Q: The target is a DUF433 domain-containing protein from Cyanophyceae.

Target sequence: MTLAIALEPAPIETDGYGVVRVAKTRVTLDTVVTAFLEGCTPEEIAEQYPSLQLPDIYLVIGYYLRHRADRHESSHHIC

Starting minibinder: MKKLKRLFMYIDKENKKIYVNAIFIDDGELDYYALVVPYDPEKIKNIDEIIKEVVKLLYKEKGLPFSEGSSLSHTEIYLKLN

Here is the predicted structure of the unmutated complex.
Amino acid sequence: MTLAIALEPAPIETDGYGVVRVAKTRVTLDTVVTAFLEGCTPEEIAEQYPSLQLPDIYLVIGYYLRHRADRHESSHHIC
Amino acid sequence: MKKLKRLFMYIDKENKKIYVNAIFIDDGELDYYALVVPYDPEKIKNIDEIIKEVVKLLYKEKGLPFSEGSSLSHTEIYLKLN
Repeated sequence: MTLAIALEPAPIETDGYGVVRVAKTRVTLDTVVTAFLEGCTPEEIAEQYPSLQLPDIYLVIGYYLRHRADRHESSHHIC
Repeated sequence: MKKLKRLFMYIDKENKKIYVNAIFIDDGELDYYALVVPYDPEKIKNIDEIIKEVVKLLYKEKGLPFSEGSSLSHTEIYLKLN
């Protein structure tokens, strides 16, 4: 039984004001990530923001964490 | 040494995927990691086996040695099944 990693796109969208939203909802990426880093579980985030689906929460947290180094190092001055 | 502190797992049997968010700790500093893992629910039905295989994969991805006796002993595990 060998598990493998799959790549899955995060359900995020940037609006006309540059705000990154999750799964076409009003909930922002920053909102989800901040809650997670402050100690909320993904399940607690789903309860607080019922417009979000649990898989989407896991994906956006994963996306942010995987791209944190890229944004901090390379894209900070470009955007 | 860096060690897995918290593991969040959402096991989605219907879509045959496991969503994983992990927090490692090293001398008080937190390091976050995430995986999406396809699995065959007809081949793996034991939850403890799933947890063990996911943890082994996490340690491998971080380049850390895995030990069945110690790598899980102080890990907080949060599990949700669909």

All structures and outcomes here are computed predictions, not laboratory measurements.

The first step is K17V. Binder K17 lies against target E8 and forms a salt bridge with it. Should this variant be considered a downgrade from the start?

A: No, it is predicted to be essentially a lateral move. V17 has no lasting contact, while binder V36 picks up target A6. The salt bridge seems dispensable, and the starting design remains the current lead.

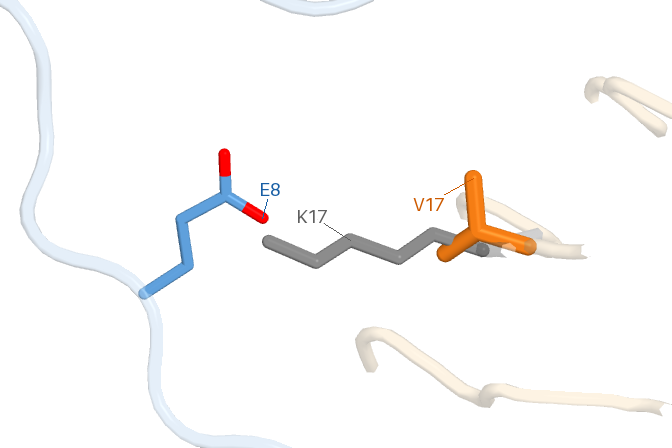
K17V near target E8, with the old side chain gray, the new one orange and target residues blue. In every panel, a dashed line is a polar contact in that particular model; the discussion ignores those that don't recur across predictions.

Q: Binder A34 rests on target G62 and has a backbone hydrogen bond to R66. After A34Y, how well does the design bind?

A: Less well than before, the prediction suggests. No reliable bound arrangement emerges, possibly because a ring cannot fit so close to the target helix.

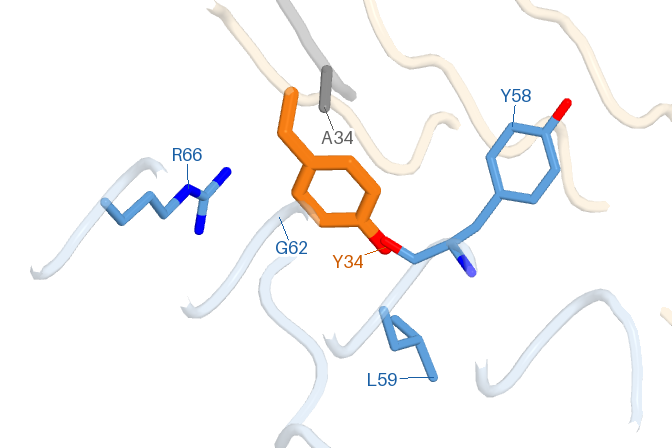
A34Y beside target Y58, L59, G62 and R66.

Q: Binder N21 touches target Y58 and I61. Does N21I make a stronger binder or a weaker one?

A: A far stronger one by prediction, and it becomes the current lead. I21 touches the same residues, so the likely gain comes from replacing a polar amide, which is costly to bury, with hydrocarbon against a hydrophobic patch.

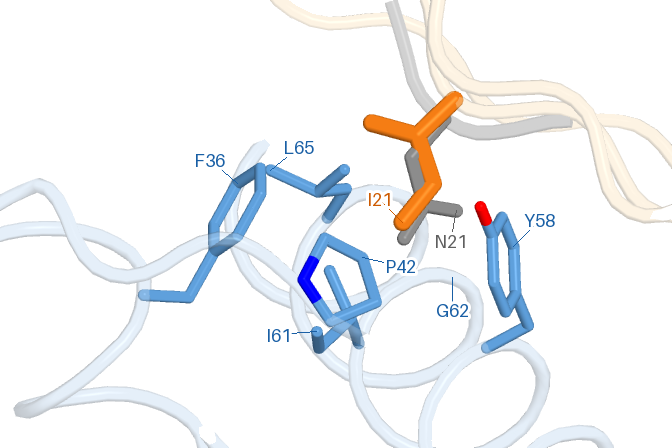
N21I among target F36, P42, Y58, I61, G62 and L65.

Q: Binder L35 leans on target I5. Is L35Q a downgrade from the current lead?

A: No, it is modelled as a sideways move and is not kept. Q35 still meets I5, while binder V36 gains target E8 and binder L57 gains target A4. This contact apparently does not require leucine.

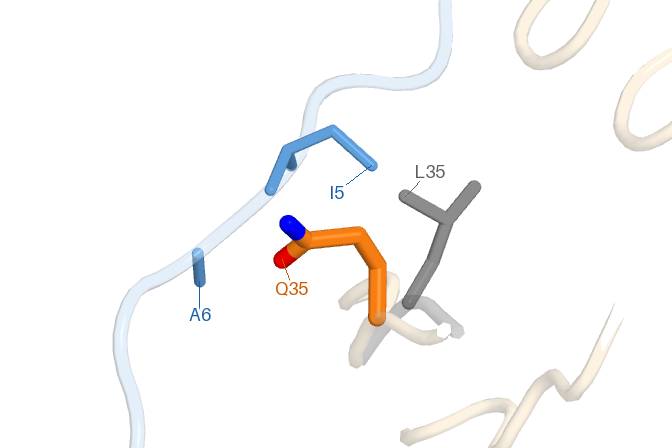
L35Q next to target I5 and A6.

Q: Binder Y10 covers target L54, P55 and Y58, and binder I21 meets target Y58 and I61. How is binding after Y10V+I21F?

A: Predicted to be much poorer, with no dependable placement on the target. Valine may cover too little, or phenylalanine may crowd the patch; this step cannot separate them.

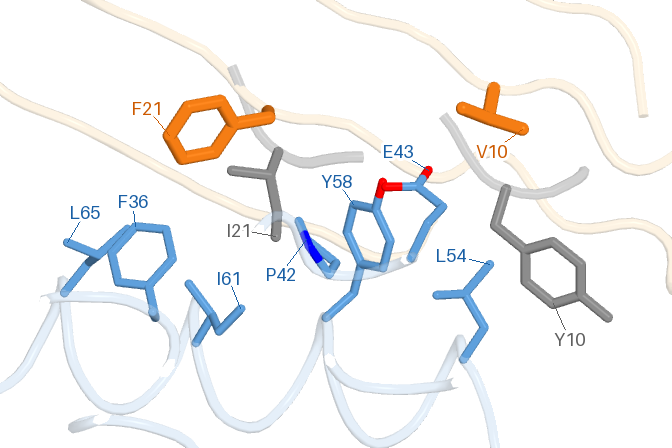
Y10V+I21F amid target residues including F36, L54, Y58 and I61.

Q: At those same positions, is Y10L+I21M stronger or weaker than the current lead?

A: Far weaker in the prediction. L10 keeps tyrosine's partners, and M21 adds target F36 and P42. Binder V36 gains target E8, but binder F8 loses target F36. The longer methionine may intrude on its neighbor's packing, though either edit could contribute.

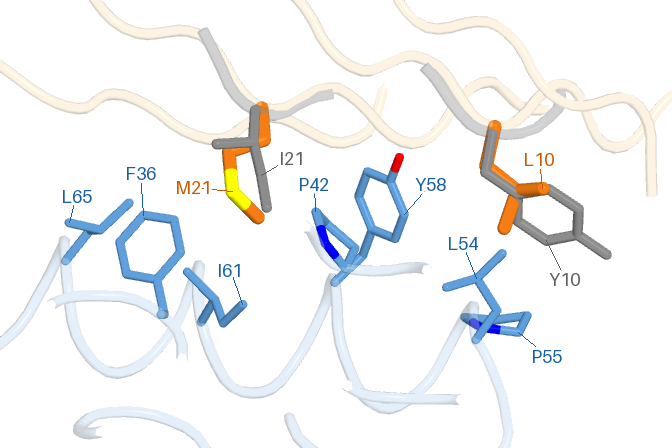
Y10L+I21M with target F36, P42, L54, P55, Y58 and I61.

Q: I21S+K43M changes that contact with target Y58 and I61, plus a binder loop lysine that currently has no steady partner. Is it a downgrade?

A: Yes, a large predicted downgrade, and the bound geometry is uncertain. Small, polar serine plausibly leaves the hydrophobic patch uncovered, although K43M cannot be cleared of blame.

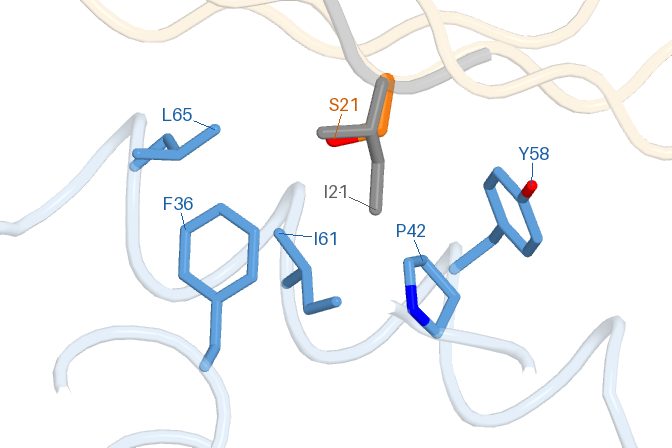
I21S facing target F36, P42, Y58, I61 and L65.

Q: Binder A34 now only grazes target G62 and R66, and binder E53 lies on target L3. How well does A34R+E53R bind?

A: It is expected to bind much less well. R34 touches G62, R53 retains L3, and they hydrogen-bond to the target backbone at E8 and M1, respectively. Binder V36 also gains target E8. However, R34 brings positive charge near target R66, so repulsion or bulk may outweigh those additions. The share due to E53R is unknown.

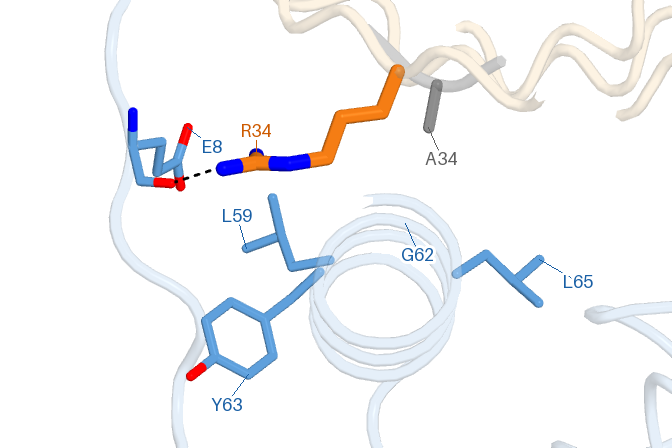
A34R near target E8, L59, G62, Y63 and L65.

Q: A34E puts a negative charge at that spot beside target G62 and R66. Stronger or weaker?

A: Weaker, as computed, even though E34 contacts both and forms a salt bridge with R66. With tyrosine, arginine and glutamate all in losing variants, small size probably matters more than charge here.

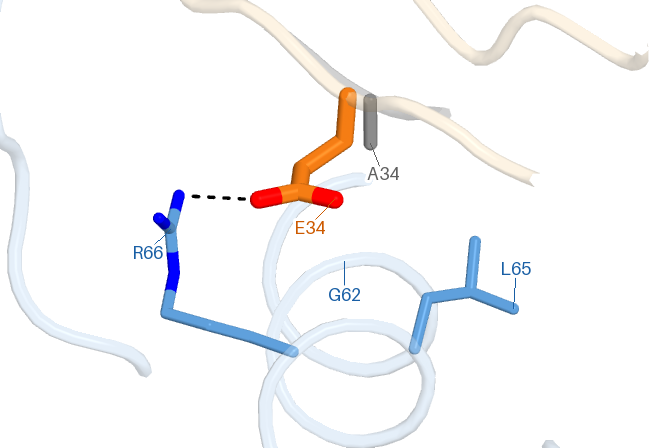
A34E beside target G62, L65 and R66.

Q: Binder K17 pairs with target E8, and binder E61 rests against target I5. Should K17R+E61F count as a downgrade?

A: No, predicted binding is about level, and the current lead stands. R17 preserves the salt bridge and F61 still meets I5, so the ring seems to offer little extra.

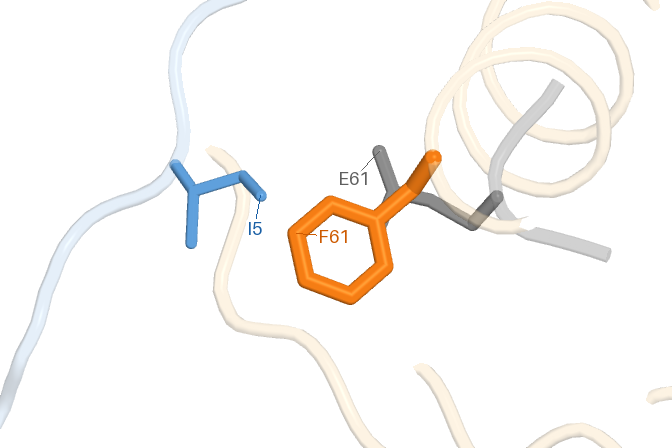
E61F against target I5.

Q: Binder F8 contacts target F36, T41, P42 and Y58, while binder Y19 contacts target P55, Y58 and L59. How is binding after F8W+Y19F?

A: Worse, according to the prediction. Both new rings keep the same partners, so the contacts do not explain it. Tryptophan's bulk or the missing hydroxyl could be responsible.

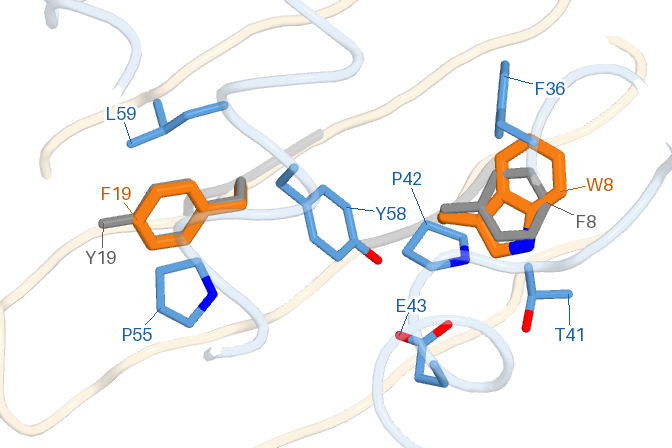
F8W+Y19F with target F36, T41, P42, P55, Y58 and L59.

Q: Binder Y78, on the fourth strand, has no persistent target contact in the current lead. Is Y78K stronger or weaker?

A: Neither; it is modelled as equivalent and is left behind. K78 merely brushes target E43, probably too loosely for the opposite charges to help.

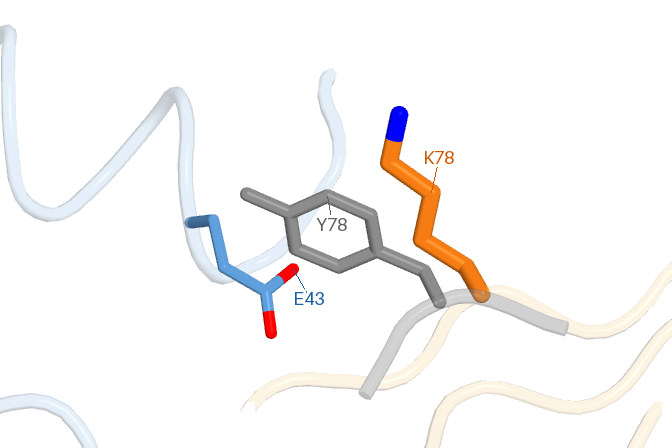
Y78K near target E43.

Q: Binder K17 bridges to target E8, and binder loop residue I44 touches target M1. Is K17R+I44L a downgrade?

A: No, a predicted upgrade, and both edits join N21I in the current lead. Each keeps its partner, and binder V36 gains target E8. K17R brought no gain alongside E61F, which hints that leucine's fit matters, but neither edit is tested alone.

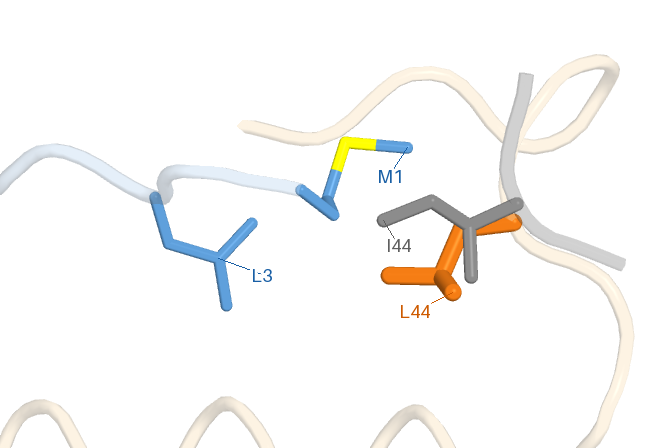
I44L beside target M1 and L3.

Q: Binder V36 shares a backbone hydrogen bond with target A6 and touches E8. How well does V36L bind?

A: About as well as before, by prediction, so valine stays. L36 keeps those contacts and adds packing against A6; binder Y32 gains target L37, and binder K80 bridges to target E43. The backbone bond, available to either residue, may be what counts.

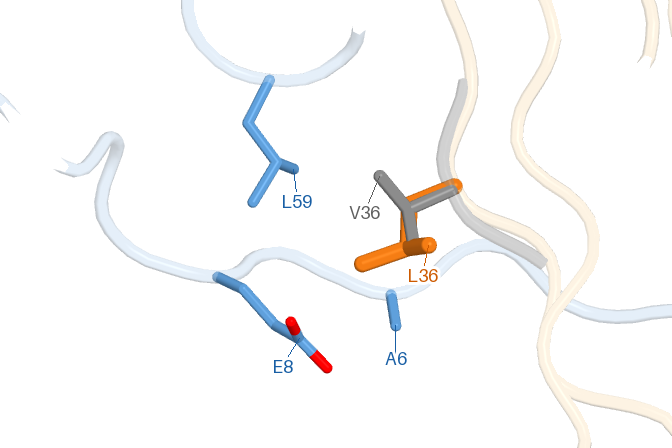
V36L with target A6, E8 and L59.

Q: Binder Y10 sits on target L54, P55 and Y58, and binder E53 on target L3. Which better describes Y10L+E53G, stronger or weaker?

A: Neither; computed binding is similar, and the current lead is unchanged. L10 holds the same partners, while G53 hardly reaches L3. Leucine thus looks tolerable at position 10, pointing toward methionine as the trouble in Y10L+I21M.

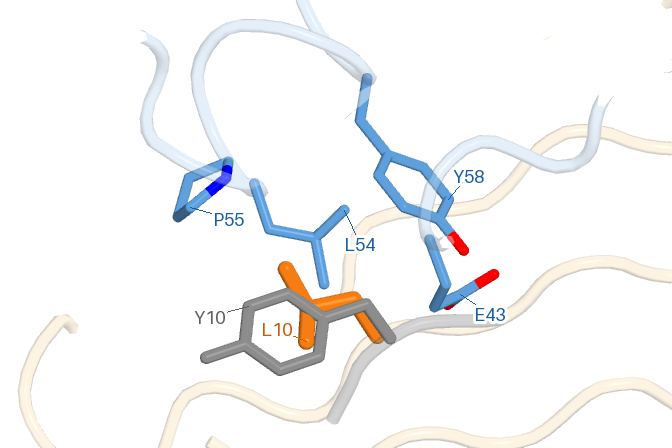
Y10L near target E43, L54, P55 and Y58.

Q: Binder N15 is in a loop with no stable target contact, and binder P38 lies against target I5 and A6. Is N15K+P38E a downgrade?

A: No, it is a predicted upgrade, and both edits are carried forward. K15 has no steady partner, but E38 touches A6 and makes a backbone-to-backbone hydrogen bond with target A4. Binder Y19 now touches and hydrogen-bonds to target E8, and binder V37 gains target A4, while binder V36 and K80 lose packing against target E8 and E43, respectively. Proline lacks a backbone NH, so replacing it plausibly extends strand pairing, though N15K may contribute too.

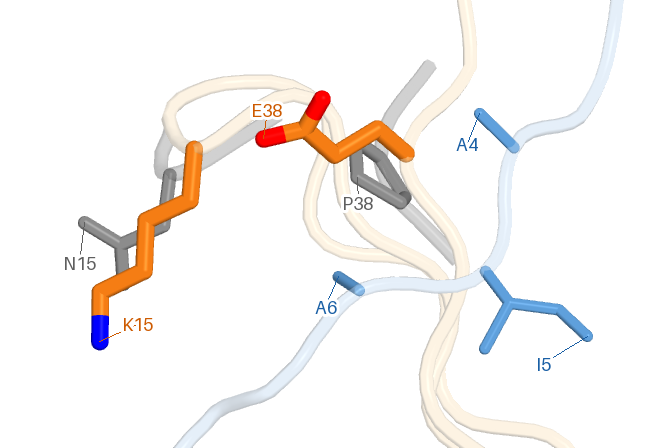
N15K+P38E with target A4, I5 and A6.

Q: Binder F8 nestles against target F36, T41, P42 and Y58, and binder Y32 against target F36, L37 and L65. How is binding after F8K+Y32E?

A: Predicted to be far poorer. K8 and E32 form salt bridges with target E43 and R68, respectively, but K8 loses F36 and Y58, and E32 loses L37. Binder M9, E38 and Y78 also lose their respective contacts with target Y58, A6 and T41. Charge pairs seem a poor substitute for aromatic cover on this hydrophobic surface.

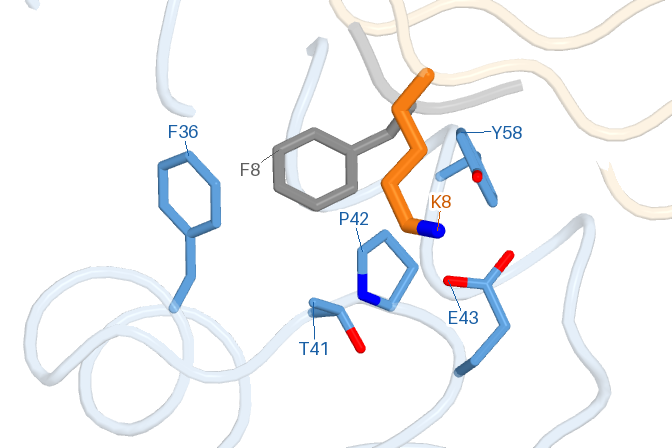
F8K among target F36, T41, P42, E43 and Y58.

Q: Which design is best overall?

A: The one carrying N15K+K17R+N21I+P38E+I44L. It is predicted to bind far better than the start, with a confidently modelled interface.

Final sequence: MKKLKRLFMYIDKEKKRIYVIAIFIDDGELDYYALVVEYDPEKLKNIDEIIKEVVKLLYKEKGLPFSEGSSLSHTEIYLKLN

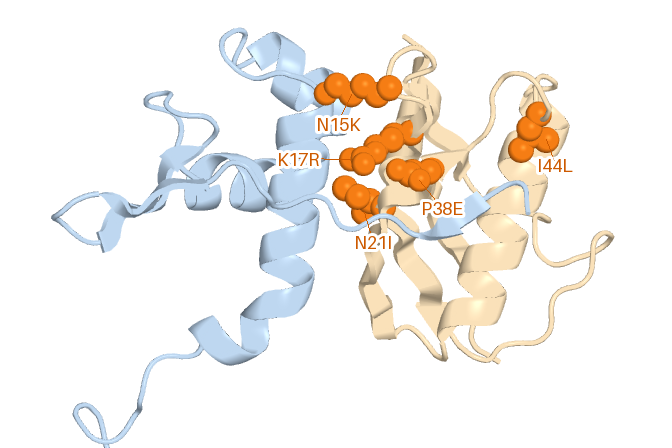
The final complex, with the target pale blue, the binder pale orange and side chains changed from the start as orange spheres.

Q: What does this target want from a binder?

A: The predictions favor hydrophobic cover over the target helices around F36, Y58 and I61, supplied by binder F8, Y10, Y19, I21 and Y32. Isoleucine at 21 is the clearest gain, and leucine appears acceptable at 10. They also favor backbone pairing of binder positions 36 and 38 with target A6 and A4, which argues against proline at 38, while hydrophobic binder V37, V54 and L57 cover the target's L3 and I5 region.

They disfavor anything large at binder position 34, and variants with polar, aromatic or longer side chains at 21. Charges replacing the rings at 8 and 32 together fare badly, and F8W+Y19F also loses ground. Salt bridges appear secondary to well-fitted hydrophobic packing.